A tryptophan in a surface loop, followed by two glycines, marks the binding site on this target, a cupin from Actinomycetes. Neighbouring strands add hydrophobic and charged side chains. The binder is a helical minibinder of 94 residues.

Target: MALQKYTADDAKWIQFGESDIFIGDVLHEGNSTSLGGGFAHFHPGTAMTWTPSYDEIIVVLSGAFTVESASGSVTAGPGEIVRVDSDAEVTFRAGTEKVVLAFATYPVWGGTDETKASASVLRPVSGPLPA

Starting binder: SERDFTPEEREILRRNEERRKRIRKRLIKIAAQMEKQTKDKKTLKLLREMREILEEYDDPRIVYAQKALILSLVREHGFKLSEEDLELLRERPR

Backbone model:
Amino acid sequence: MALQKYTADDAKWIQFGESDIFIGDVLHEGNSTSLGGGFAHFHPGTAMTWTPSYDEIIVVLSGAFTVESASGSVTAGPGEIVRVDSDAEVTFRAGTEKVVLAFATYPVWGGTDETKASASVLRPVSGPLPA
Amino acid sequence: SERDFTPEEREILRRNEERRKRIRKRLIKIAAQMEKQTKDKKTLKLLREMREILEEYDDPRIVYAQKALILSLVREHGFKLSEEDLELLRERPR
Repeated sequence: MALQKYTADDAKWIQFGESDIFIGDVLHEGNSTSLGGGFAHFHPGTAMTWTPSYDEIIVVLSGAFTVESASGSVTAGPGEIVRVDSDAEVTFRAGTEKVVLAFATYPVWGGTDETKASASVLRPVSGPLPA
Repeated sequence: SERDFTPEEREILRRNEERRKRIRKRLIKIAAQMEKQTKDKKTLKLLREMREILEEYDDPRIVYAQKALILSLVREHGFKLSEEDLELLRERPR
């Protein structure tokens, strides 16, 4: 496969627990041997704590997106990129504004990530994404 | 599609699928065993929901997210699992 366009309609959307956080993979272990990638929506006031098993860049498409770690915090707006290295525990956070993201990972997302048990049964999204 | 991949790439995708299906099946059994070991209503509801989702879906993000959550529950609570099951929960894909 040399070239492919992906949109949010191509993504396999899941919800992070009962939070209004939605992650939509377009590149995953079923169709990629290298990069992972997709889109995410963080509705206002939501947060997700995660320790990725991959290196990641996150491109903010709209809103103000905050990433917090033990070493500090950054907030990125539209057109800005956040880099998160593997094995760093981070908290992703939306403020008062809905955040829309695109992301890419290396390698493709394959699990062994960590989260707090009280926060997250990931669930498929069976209908339209909330606006 | 599979037609767009090299033989080496198709083998990697095949191994990924085999590994995910093996893990999914084991996680369903592990969740069922954990359900038998707790009386906490909140934990029971969580385990049942995870098992139901795993029984219906084999998407990589869903399977591996439930694996991570099960591992977190095992670390926070006193569940009795075999060493083989504990090794599976701690297994890194790469």

All structures and changes in binding here come from computation, not from measurement. Each mutant is compared with the template, the best design so far. Swapped residues belong to the binder, and the residues they touch belong to the target.

## Mutant 1

What does K67→Q do in helix 3, where the lysine grazes target T112?

Result: The swap is predicted to be neutral, and the template stays. Q67 has no lasting contact, and the lysine probably contributed little.

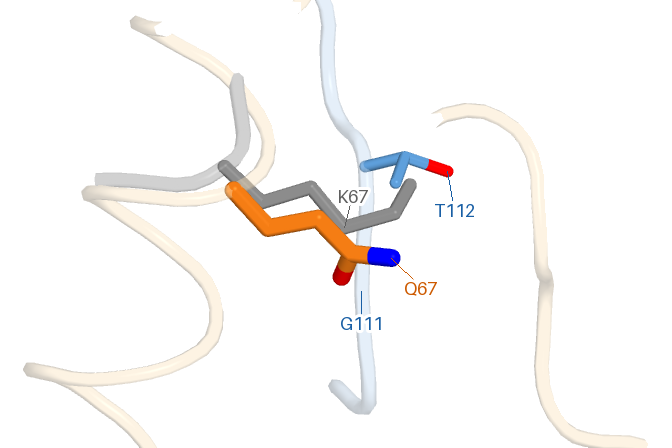
K67→Q near target G111 and T112, with the old side chain gray, the new one orange and target residues blue. Only one of the repeated predictions is pictured each time, with dashes for its possible hydrogen bonds; the text goes by what most predictions agree on, which may be fewer bonds.

## Mutant 2

Binder S72, in helix 3, hydrogen-bonds to the backbone of target T115 and A117. What follows from S72→Q?

Result: The prediction is neutral, so the swap is dropped. Q72 only brushes A117 and A119, suggesting that the serine's hydrogen bonds are dispensable.

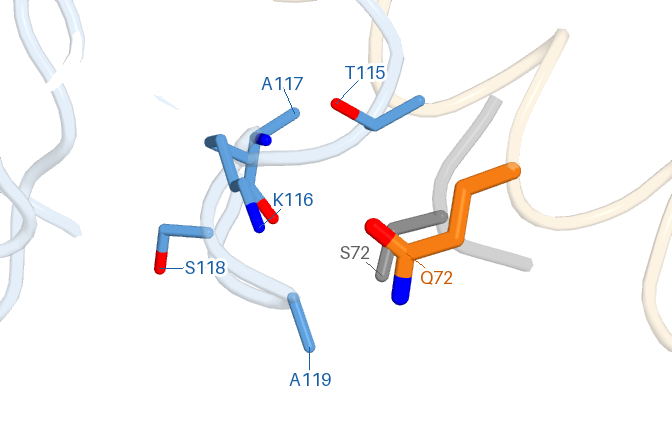
S72→Q beside target T115 to A119.

## Mutant 3

In helix 3, binder Q66 hydrogen-bonds to the backbone of target L122 and R75 forms a salt bridge with E114. In the tail, R92 pairs with D87 and touches T112. How does Q66→F + R75→K + R92→K fare?

Result: The combination is predicted to be beneficial and becomes the template. F66 rests against V121 and L122, while neither lysine holds a steady contact. Covering those hydrophobic side chains may outweigh the lost polar bonds, though this mutant alone cannot assign credit.

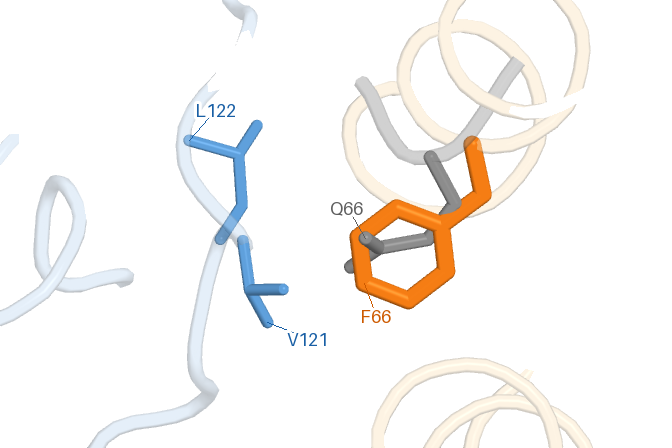
Q66→F at target V121 and L122.

## Mutant 4

Binder I53 in helix 2 touches target P124, A65 in helix 3 touches L122, and P93 in the tail touches G111 and T112. What about I53→Q + A65→L + P93→R?

Result: This set is predicted to be deleterious and is discarded. Q53 hydrogen-bonds to the L122 backbone, L65 reaches W50, W109 and L122, and R93 meets G110. Binder R61 loses contact with L122, so the leucine may crowd it, but any of the swaps could be responsible.

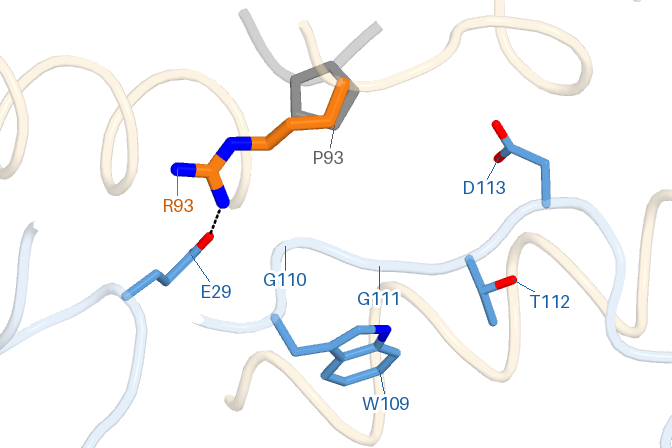
P93→R near target E29 and W109 to D113.

## Mutant 5

Binder Y64, in helix 3, hydrogen-bonds to target E29 and lies against E29 and G110. What happens with Y64→N?

Result: A deleterious effect is predicted, and the tyrosine stays. N64 hydrogen-bonds to the G110 backbone and touches G111, but no longer reaches E29. Binder N16 also loses its bond to the E29 backbone. Asparagine seems too short to span both target loops.

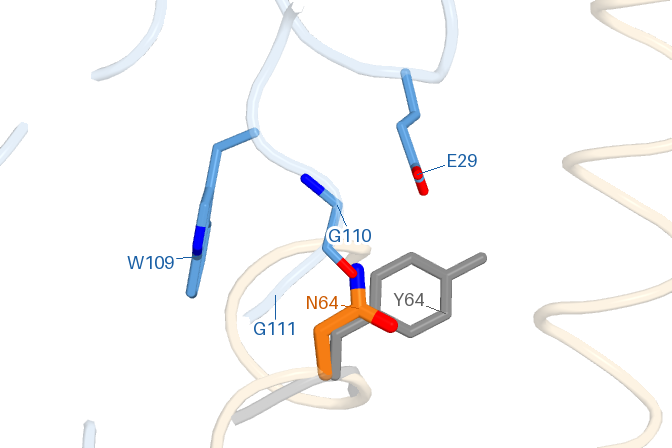
Y64→N among target E29, W109, G110 and G111.

## Mutant 6

Binder I12 in helix 1 rests on target T33, while L46 in helix 2 grazes V121 and A68 in helix 3 grazes D113. What comes of I12→A + L46→I + A68→N?

Result: The mutant is predicted to be deleterious and is set aside. A12 hardly reaches T33, I46 has no stable contact, and N68 merely skims the loop around D113. Binder E9 also leaves T33, so thinner packing there is one possible cause.

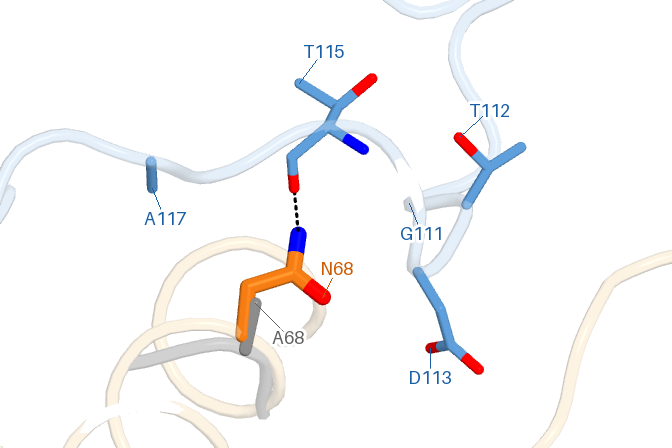
A68→N near target G111, T112, D113, T115 and A117.

## Mutant 7

How does Y64→T compare with the tyrosine, which contacts target E29 and G110?

Result: Threonine is predicted to be deleterious, leaving the template unchanged. Like asparagine, it hydrogen-bonds to the G110 backbone and gives up E29. That bond apparently cannot replace the tyrosine's reach and broad ring.

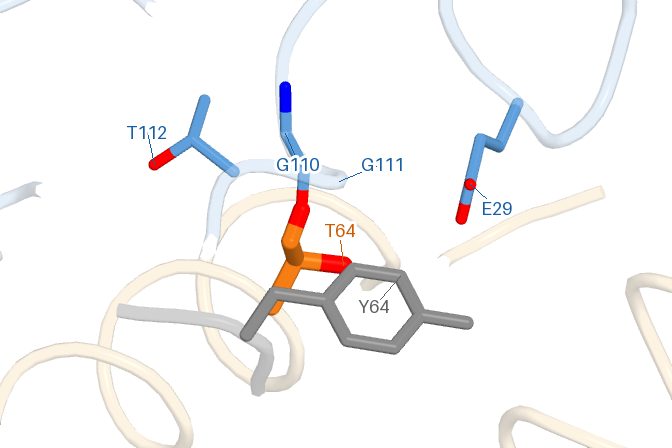
Y64→T among target E29, G110, G111 and T112.

## Mutant 8

The binder's last residue, R94, makes glancing contact with target T33. Does R94→N matter?

Result: The change is predicted to be neutral and is not kept. N94 brushes G111 instead, as might be expected of a loosely held chain end.

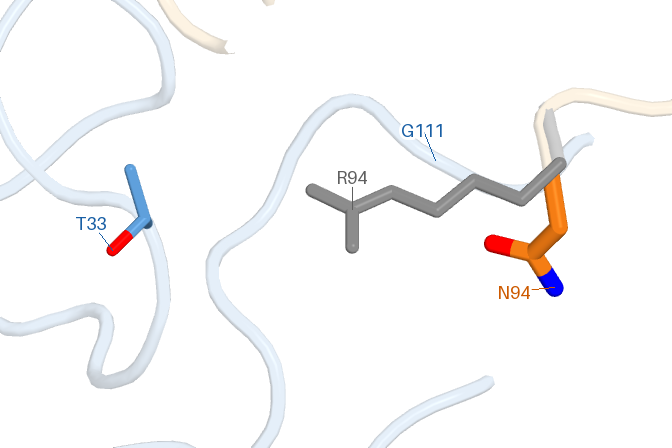
R94→N with target T33 and G111.

## Mutant 9

Binder F5, before helix 1, touches target N31, and I53 touches P124. D59, in the loop before helix 3, grazes K12. What is the effect of F5→Y + I53→W + D59→Q?

Result: Together they are predicted to be neutral, and the template stands. Y5 adds contact with M1 and a bond to the N31 backbone, W53 covers V121, R123 and P124, and Q59 leans on K12. Binder E49 loses V121 and its salt bridge to R123, so gains and losses may cancel.

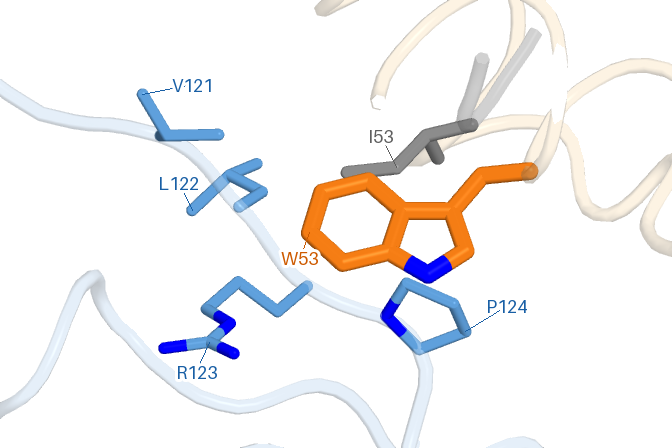
I53→W beside target V121 to P124.

## Mutant 10

Binder F66 lies against target V121 and L122. What does F66→N do?

Result: The prediction is deleterious, so phenylalanine remains. N66 hydrogen-bonds to the L122 backbone, as the original glutamine did, but gives up the ring's packing. This lone swap suggests that the patch favors hydrophobic cover over a hydrogen bond.

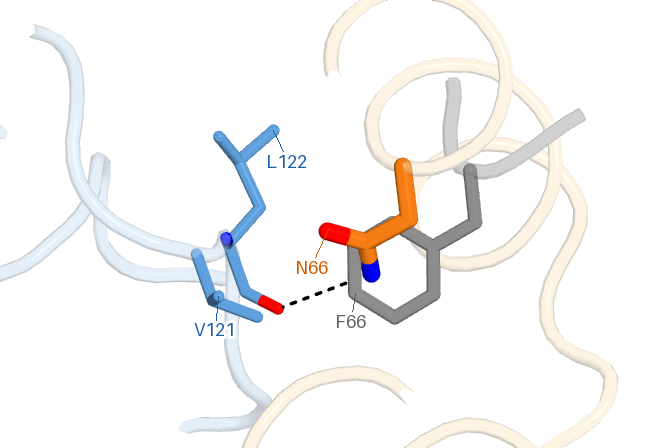
F66→N at target V121 and L122.

## Mutant 11

With binder D59 only just reaching target K12, what follows from D59→Y?

Result: This swap is predicted to be beneficial and joins the template. Y59 lies against K12 and I14, and binder P60 gains contact with H28. The ring probably covers the isoleucine and the lysine's hydrocarbon stem better than a short carboxylate can.

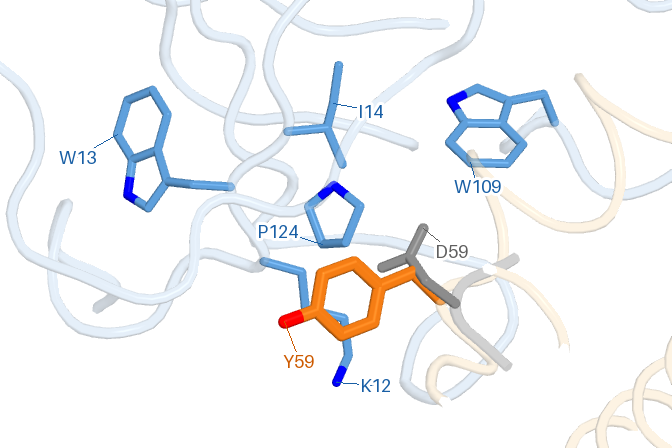
D59→Y near target K12, W13, I14, W109 and P124.

## Mutant 12

Binder L46 skims target A119 and V121. What does L46→I do on its own?

Result: It is predicted to be neutral and is not carried forward. I46 still grazes V121. This position seems peripheral, which points to the other swaps in mutant 6.

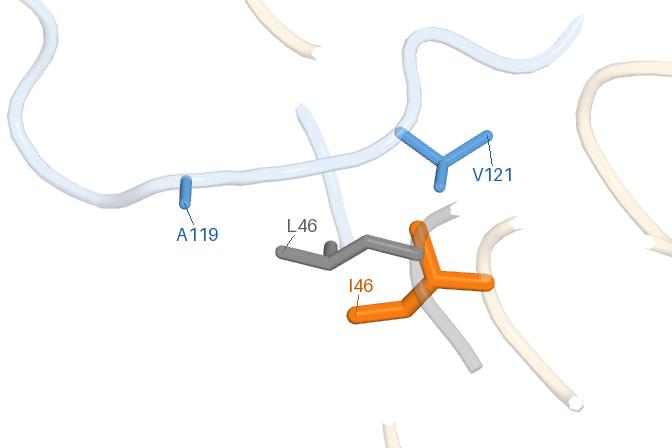
L46→I near target A119 and V121.

## Mutant 13

Binder Y59 covers target K12 and I14, F66 covers V121 and L122, and K92 now forms a salt bridge with D113. How does Y59→D + F66→E + K92→R fare?

Result: The set is predicted to be strongly deleterious and is rejected. D59 scarcely touches K12, E66 bonds to the L122 backbone, and R92 trades D113 for D87 and T112. Losing both rings is the likely cause, in line with mutants 10 and 11.

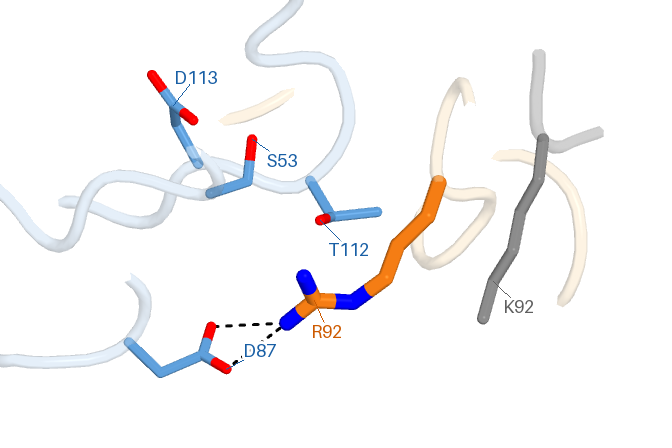
K92→R among target S53, D87, T112 and D113.

## Mutant 14

In helix 1, binder E9 touches target T33 and R19 has no lasting contact. R61, in helix 3, lies against I14, I23, W109 and L122 and forms a salt bridge with D25. What about E9→L + R19→S + R61→V?

Result: A strongly deleterious effect is predicted, and the template stays. The binder cannot be placed reliably, so its new contacts are unknown. R61→V is the main suspect, since valine has neither the length to fill the pocket nor a charge for D25.

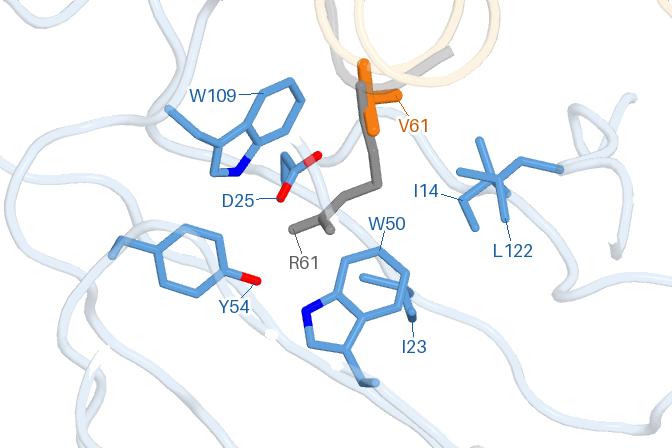
R61→V, with the mutant laid onto the template's pose, near target I14, I23, D25, W109 and L122.

## Mutant 15

Binder I53 touches target R123 and P124, R61 occupies the pocket by D25, and K92 pairs with D113. What results from I53→M + R61→Y + K92→R?

Result: This mutant is predicted to be strongly deleterious and is dropped. M53 shifts to V121 and R123, and R92 holds no steady contact. Y61 keeps the arginine's hydrophobic neighbours but cannot form a salt bridge with D25. Filling the pocket may not be enough without the charge, although the other swaps could contribute.

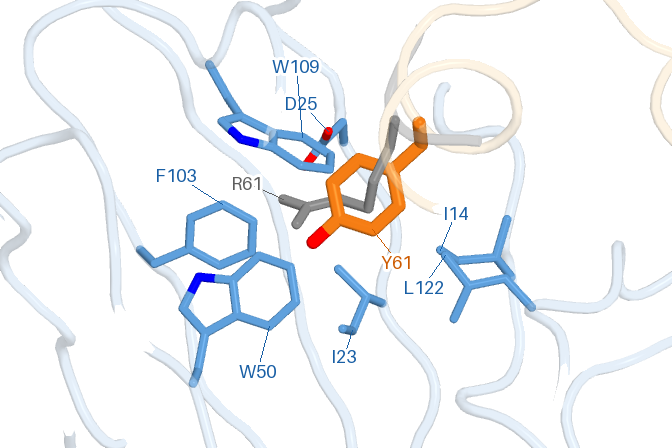
R61→Y among target I14, I23, D25, W109 and L122.

## Mutant 16

Binder E49, in helix 2, touches target V121 and pairs with R123. F66 covers V121 and L122, and P93 rests on G110 and G111. What does E49→A + F66→L + P93→R do?

Result: The combination is predicted to be strongly deleterious and is not kept. A49 loses its contacts, L66 retains only V121, and R93 touches G111 and pairs with E29. The new salt bridge apparently cannot offset a weaker hold on V121 to R123, but no swap is isolated.

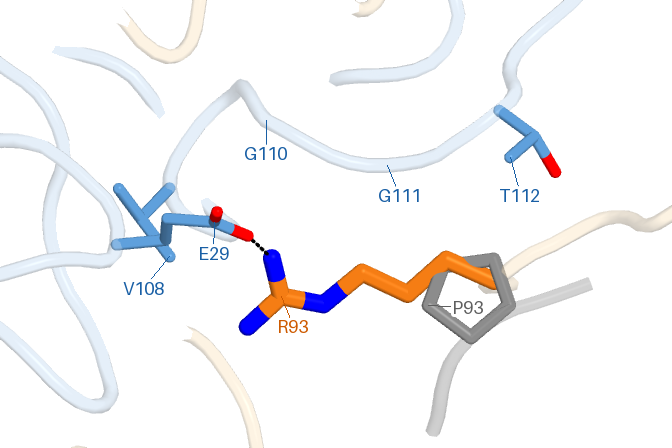
P93→R near target E29, G110, G111 and T112.

## Mutant 17

Binder P60 starts helix 3 against target H28 and E29, R61 pairs with D25 in its pocket, and Y64 bonds to E29 while covering W109 to G111. What happens with P60→R + R61→H + Y64→F?

Result: The prediction is strongly deleterious, and the template stands. R60 takes over the salt bridge to D25. H61 hydrogen-bonds to D25 and touches I14, but loses I23, W109 and L122. F64, lacking the hydroxyl, only brushes its neighbours. Pairing with D25 from another position seems unable to make up for these losses.

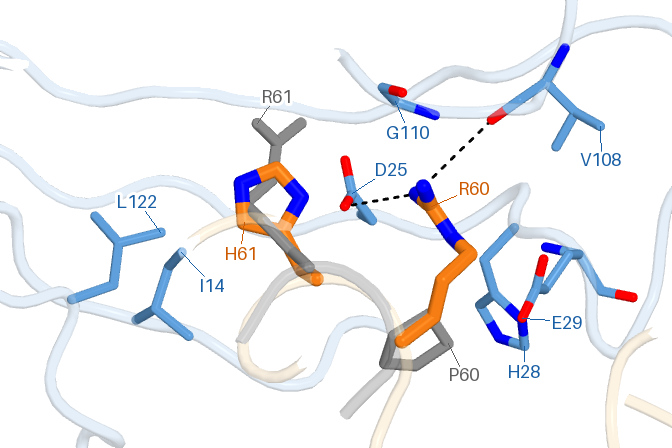
R61→H + P60→R near target I14, D25, H28, E29 and L122.

## What the target wants

The best design is mutant 11, which carries D59→Y + Q66→F + R75→K + R92→K. It is predicted to bind far better than the start, with a confidently modelled interface.

Final binder: SERDFTPEEREILRRNEERRKRIRKRLIKIAAQMEKQTKDKKTLKLLREMREILEEYDYPRIVYAFKALILSLVKEHGFKLSEEDLELLREKPR

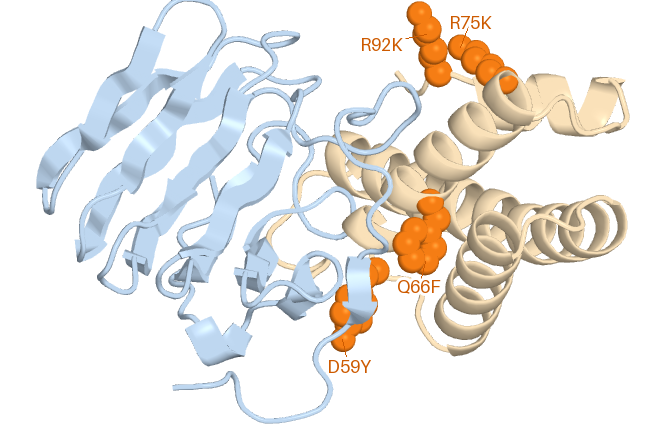
The final complex, with the target pale blue, the binder pale orange and side chains that differ from the start as orange spheres.

The predictions favor aromatic rings at three binder positions, each supported by single swaps: Y59 over target K12 and I14, Y64 between E29 and the glycines after W109, and F66 over V121 and L122. They also appear to favor a long, positive side chain at binder 61, where arginine lies along the hydrophobic pocket and pairs with target D25, though it was only replaced alongside other swaps.

With less certainty, they favor keeping binder I12 on target T33, E49 paired with R123, a small residue at 65, lysine at 92 and proline at 93. Binder positions 46, 67, 72 and 94 tolerate the swaps tried. Above all, the predictions argue against trading the rings for short polar side chains, even ones that gain a hydrogen bond to the target's backbone.